A tryptophan on one of the target's helices is the most distinctive residue of this site. Around it lie aliphatic and acidic side chains, with tyrosine-bearing strands alongside. The target is a DUF6933 domain-containing protein from Paenibacillus, possibly a single domain of it, and the binder is a 68-residue minibinder. All the structures and binding outcomes here come from computation, and none has been measured.

Target sequence: MLVIRSTKNLLRDMKIDKTITTIDIADPFFSWHANLVFVNKRKHIVLINDLSRLSLTLAGIRSTQYKNLENIFKEQLKNYLISENINNSTINEYLNECNEAVYTTTNNRSVLGTLNDIVLIMQEVGKEFDNYYDLNRWNNDRVYKSIDLNNQREYLRPIDLFNKELEKRYIGLFDS

Starting binder sequence: QESEAKERFFRKIRLILKRIKALRKEIKKKGGDSDEKHRAKKLKKLVFRMGPEFMSRKEIERLIDEDQ

In silico complex, binder last:
Amino acid sequence: MLVIRSTKNLLRDMKIDKTITTIDIADPFFSWHANLVFVNKRKHIVLINDLSRLSLTLAGIRSTQYKNLENIFKEQLKNYLISENINNSTINEYLNECNEAVYTTTNNRSVLGTLNDIVLIMQEVGKEFDNYYDLNRWNNDRVYKSIDLNNQREYLRPIDLFNKELEKRYIGLFDS
Amino acid sequence: QESEAKERFFRKIRLILKRIKALRKEIKKKGGDSDEKHRAKKLKKLVFRMGPEFMSRKEIERLIDEDQ
């Protein structure tokens, strides 16, 4: 089950703010916090993965596309992860588990803080990017965790954490 | 690895600093419009959240104040 934890602004724009229910328990790998942002007078939806803090931006979303938003999300996520050289088999396994999207409220201040920082950046400098792959890569080119191994500091990015979880769950399953 | 992470950080921060500089010019022209001042303050706080792994607070302040 794919859980989209949406801000009030996004829920209102989708016209579902009065009919949604809260969902407290979900697998954080299949849970994303999302907000609406305008760049160049065009709507964008920014999503942050609750487990890894991986960011994905759905660019130029019109209100008529909201009924297809799940498919747009899956396609854009797949294309972005392929562009990062992630194993295609693990991507497909993840997307096959992304069943019908369920929209609900936000529930994590730390994830929401990251989301709001990315929204701020996009509002101020989003015009500087020629394409949305570059924007997604730029948004994910940040240190989320640092660890010390054998007197060397290792810097883990959201994409590294997302891929580590993909491999943990799906490597060795139906791999040919 | 640290060198590559540091270089990516510098590229990212320069774009944000360029925006802060542009907002400061607008503040001077308008005589202290609160919107641009607020936005510049938010961006400065963001740079301080991004930077501690790679540079000191003093270095970040210098970069923000540096005339280019």

At the start, the binder's first helix lies against target V125, W138 and D141, and its second against the target helix running from D117 to E124. A binder loop reaches target V143 and Y155. Each design makes one mutation in the binder and is compared with the parent sequence, the best one so far.

The first design is K42E, in the second helix, where the lysine rests against target L120. Predicted binding is about the same, and the parent sequence stays. The glutamate also touches L120, which suggests that the contact uses the carbon stem common to both residues and that the charge matters little.

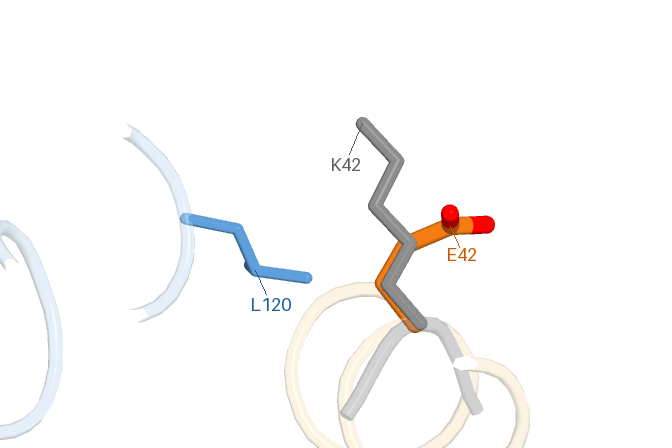
K42E beside target L120, with the old side chain in gray, the new one in orange and target residues in blue. The close-ups each come from a single predicted structure, whose polar contacts are dashed; the text follows the consensus of the predictions, so the two can differ.

R19F, in the first helix, replaces an arginine that lies against target E124 and V125 and forms a salt bridge with E124. The design is predicted to bind far more weakly and is dropped. It has no reliable bound structure to inspect, but a plausible cause is that a nonpolar ring offers the acidic E124 no partner.

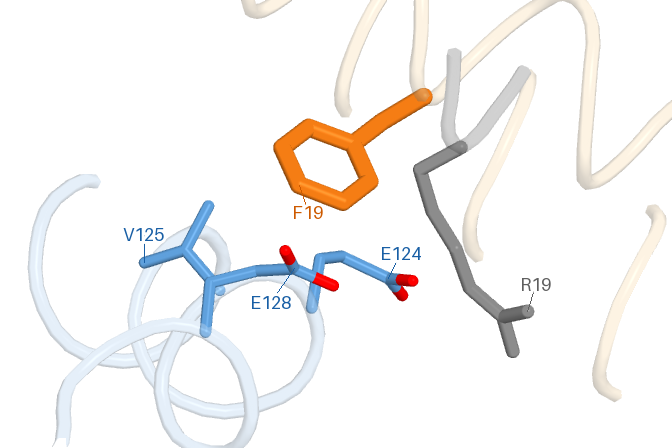
R19F with target E124, V125 and E128.

Binder R8, also in the first helix, forms a salt bridge with target D141 while sitting near the like charge of target R157. With R8V, the modelled interaction is essentially unchanged, so the mutation is not kept. Valine still touches D141, and binder K12 now leans on it too. Losing an attraction and a repulsion together may roughly cancel.

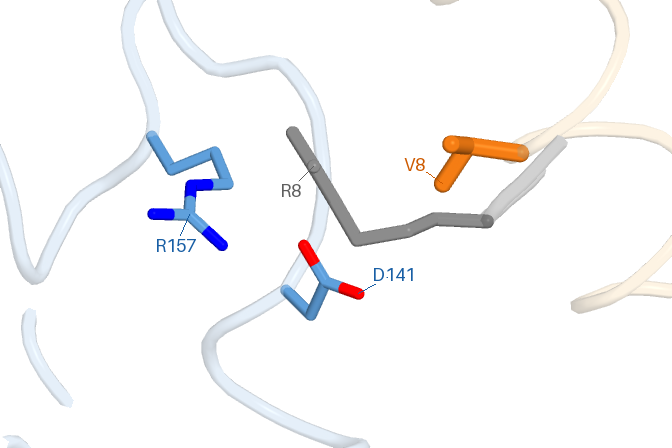
R8V with target D141 and R157.

E2F changes a glutamate at the start of the first helix that only grazes target Y155. The predicted effect is neutral, and the parent sequence stands. The phenylalanine settles against Y155, as does binder A5. Contact so near the chain's end, where helices often fray, may be worth little.

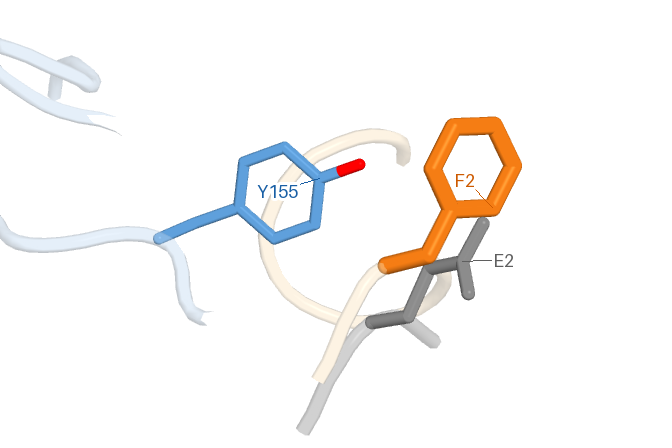
E2F beside target Y155.

R19P returns to the arginine that pairs with target E124 and touches V125. This design is predicted to bind worse and is set aside. Proline keeps only the V125 contact. The lost salt bridge is a likely cost, as is proline's inability to donate the backbone hydrogen bond that a helix needs.

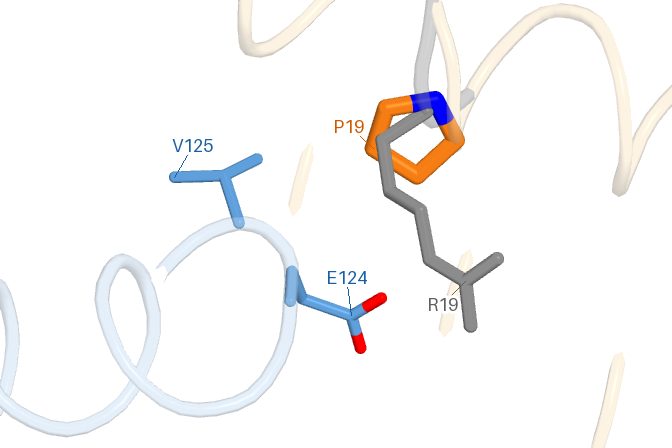
R19P with target E124 and V125.

Binder L15 sits in the first helix among target V125, E128 and W138. On mutation to phenylalanine, L15F, the modelled interaction gets weaker, and leucine stays. The ring reaches V125 and W138 but not E128, while binder E53 picks up target K145. A flat, larger side chain probably fits this space less well than a branched one.

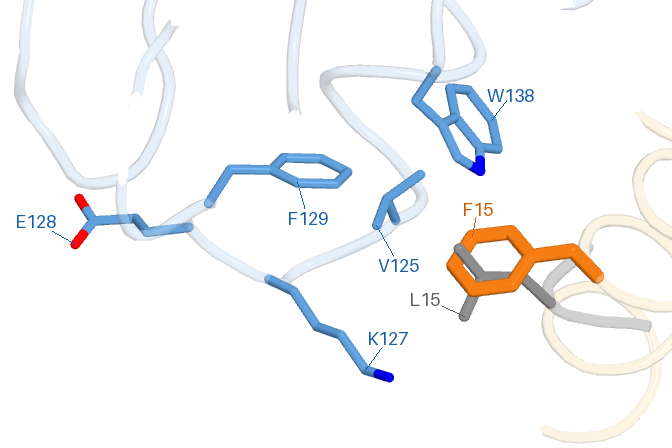
L15F among target V125, K127, E128, F129 and W138.

L43R alters a second-helix leucine that lies across target L120 and E124. The predicted effect is strongly negative, and the design is discarded. No dependable pose emerges. Although arginine could in principle pair with E124, the position seems to need a compact nonpolar group against L120.

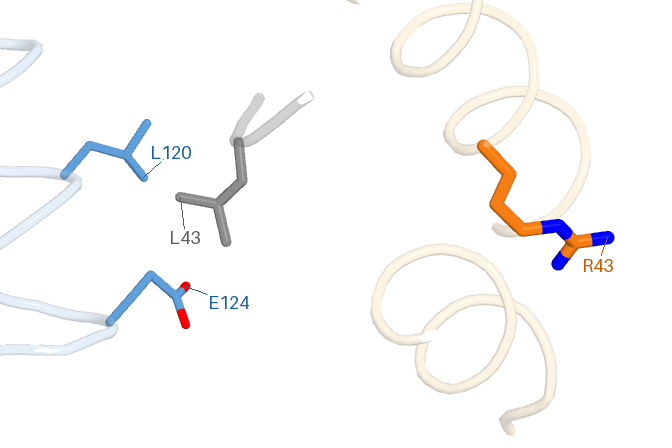
L43R laid onto the parent sequence's pose, with target L120 and E124.

In R19M, methionine takes the place of the arginine that meets target E124 and V125. Binding is predicted to be much worse, so the parent sequence remains. The model settles on no trustworthy complex. Methionine is long and flexible like arginine, which suggests that the missing polar end is what matters. The contacts do not explain why proline costs less.

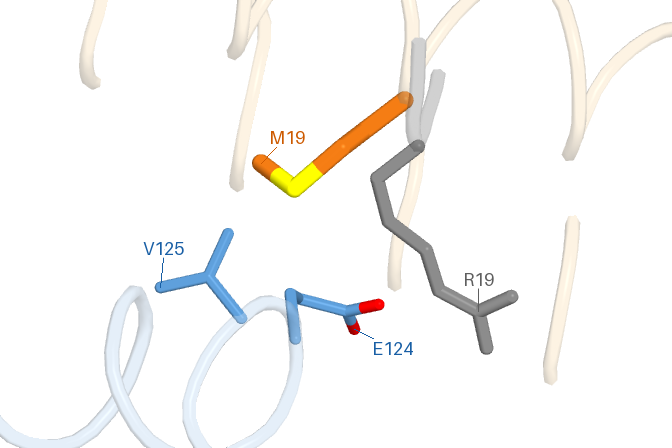
R19M with target E124 and V125.

R49N shortens a second-helix arginine that forms a salt bridge with target D117. The design is predicted to bind more weakly and is not carried forward. Asparagine makes no lasting contact with the target, presumably because it has neither the reach nor the charge to hold D117.

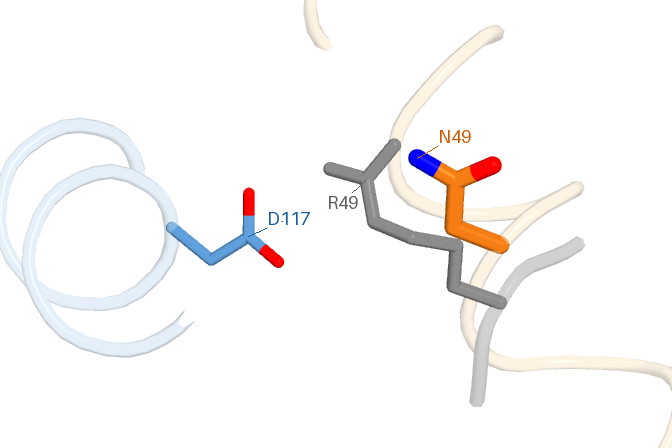
R49N beside target D117.

L46F enlarges the second-helix leucine that rests on target D117 and I121. Here the predicted effect is negative, and the mutation is left behind. Phenylalanine touches the same residues, and binder I16 gains contact with I121. The contacts show no obvious loss, though a rigid ring may sit less comfortably between the helices.

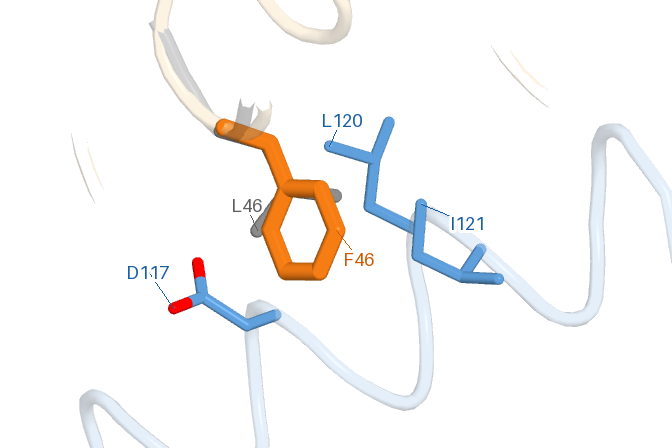
L46F with target D117, L120 and I121.

Next is L43P, at the leucine spanning target L120 and E124. The modelled interaction gets far weaker, and the parent sequence is retained. The binder cannot be placed with confidence. Proline would remove much of the nonpolar surface facing L120 and probably distort the second helix as well.

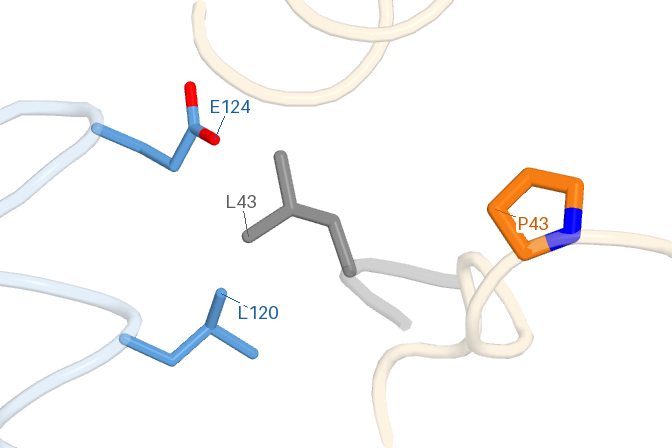
L43P laid onto the parent sequence's pose, with target L120 and E124.

R19H puts histidine in place of the arginine that touches target V125 and pairs with E124. This design is predicted to bind more tightly and becomes the parent sequence. Histidine hydrogen-bonds to the backbone of target E124 and to E128, and lies against V125, K127 and E128. Binder K18 gains a salt bridge with E128, and binder A5 meets target Y155. Histidine and arginine can both donate side-chain hydrogen bonds, unlike phenylalanine, methionine and proline, and the compact polar ring appears to suit this spot best.

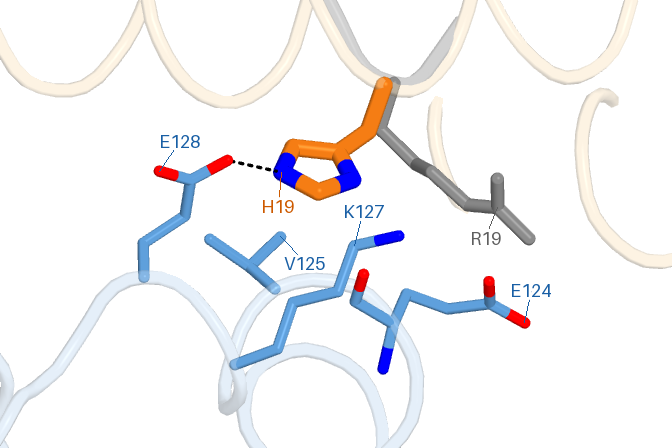
R19H with target E124, V125, K127 and E128.

R49Y swaps the arginine paired with target D117 for tyrosine. The result is predicted to bind far worse, and R49 stays. There is no credible pose to examine. Like asparagine, tyrosine lacks the positive charge, and its bulk may add a further penalty.

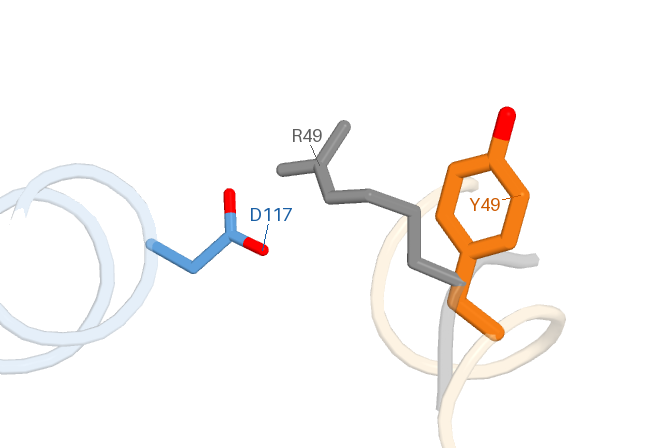
R49Y beside target D117.

In the current parent sequence, binder L46 touches target D117, L120 and I121. With L46H the modelled interaction weakens, so the design is dropped. Histidine keeps D117 and I121, but both it and binder L43 lose L120. New contacts in the first helix, including a salt bridge from binder R11 to target D141, evidently do not compensate. Both rings tried at position 46 fall short, pointing to a preference for an aliphatic shape.

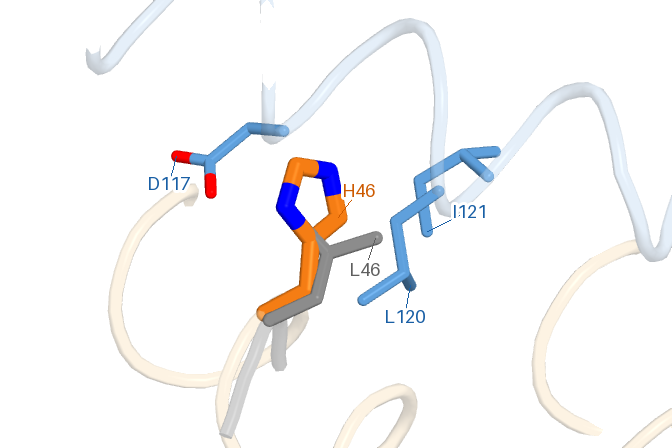
L46H with target D117, L120 and I121.

K12Q changes a first-helix lysine that lies along target W138 and hydrogen-bonds to its backbone. The predicted effect is positive, and this design, which retains H19, is the new parent sequence. Glutamine preserves both interactions. Elsewhere, binder M50 meets target R142, and binder E53 leaves target Y155 and hydrogen-bonds to the backbone of S146, while binder R8 loses its salt bridge to D141. The local contacts do not explain the gain, which may come from a small shift in how the binder sits.

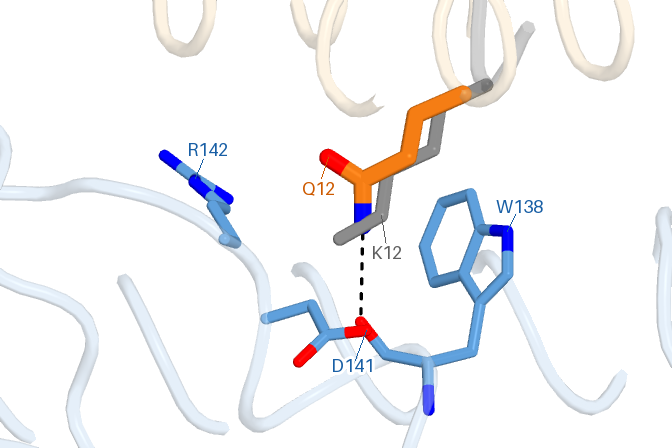
K12Q with target W138, D141 and R142.

Binder E53, in the loop, now runs along target V143, Y144 and K145 and hydrogen-bonds to S146, including its backbone. E53P is predicted to bind worse and is not adopted. Proline touches only target Y155, and binder F54 and I16 lose target V143 and I121, respectively. The R8 salt bridge returns and Q12 gains contacts, but these probably cannot replace the loop's hold on the strand.

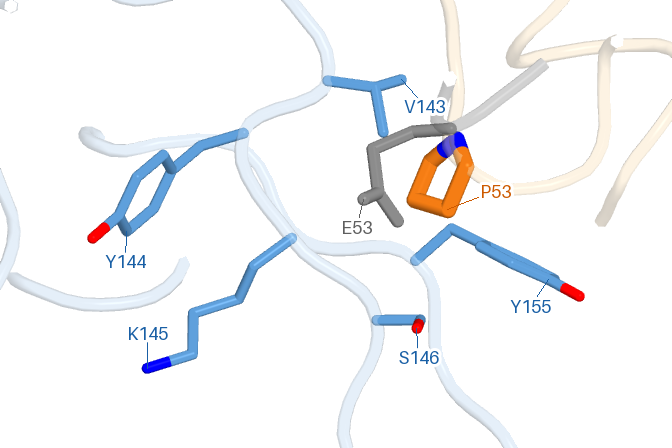
E53P with target V143, Y144, K145, S146 and Y155.

L43F places a ring at the leucine that covers target L120 and E124. The design is predicted to bind more weakly, leaving the parent sequence as it is. Phenylalanine keeps both contacts, and binder R8 and Q12 gain some, but binder H19 loses its hydrogen bonds to target E124 and E128. Nonpolar character may be why it fares better than arginine or proline, while its extra bulk seems to displace the histidine.

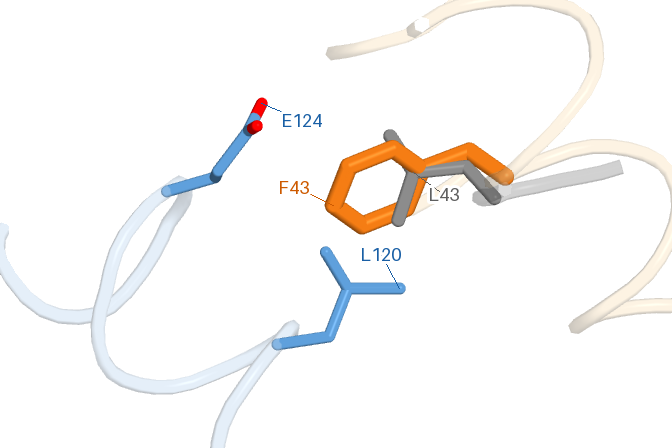
L43F with target L120 and E124.

The best design overall carries R19H and K12Q. It is predicted to bind far better than the starting design, and its interface is modelled with confidence.

Final binder sequence: QESEAKERFFRQIRLILKHIKALRKEIKKKGGDSDEKHRAKKLKKLVFRMGPEFMSRKEIERLIDEDQ

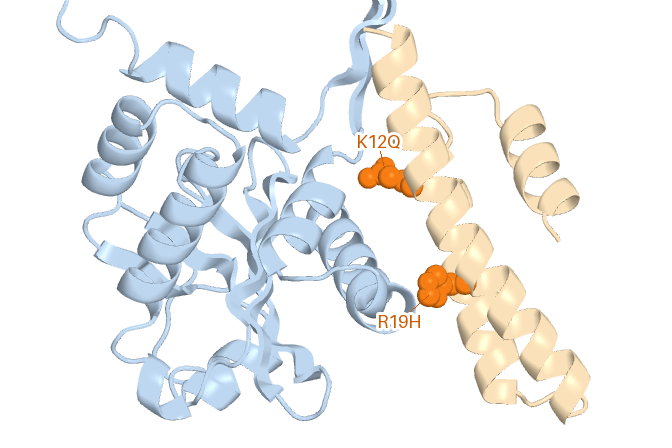
The final complex, with the target in pale blue, the binder in pale orange and the side chains that differ from the start as orange spheres.

For this target, the predictions favor a leucine core: binder L15 against target V125 and E128, and binder L43 and L46 against the stretch from target D117 to E124, including L120 and I121. Phenylalanine is predicted to weaken binding at all three positions, as are histidine at 46 and, much more severely, arginine or proline at 43.

Around that core, they favor specific polar partners. Binder position 19 does best with histidine, which hydrogen-bonds to target E124 and E128, and poorly with nonpolar residues. Position 49 favors arginine opposite target D117 over asparagine or tyrosine. Position 12 favors glutamine over lysine against target W138, and position 53 favors glutamate over proline beside target S146. Binder positions 2, 8 and 42 each tolerate the mutation tried, with no predicted gain. The things to avoid are extra bulk in the core, proline at the interface and the loss of polar partners at 19 and 49.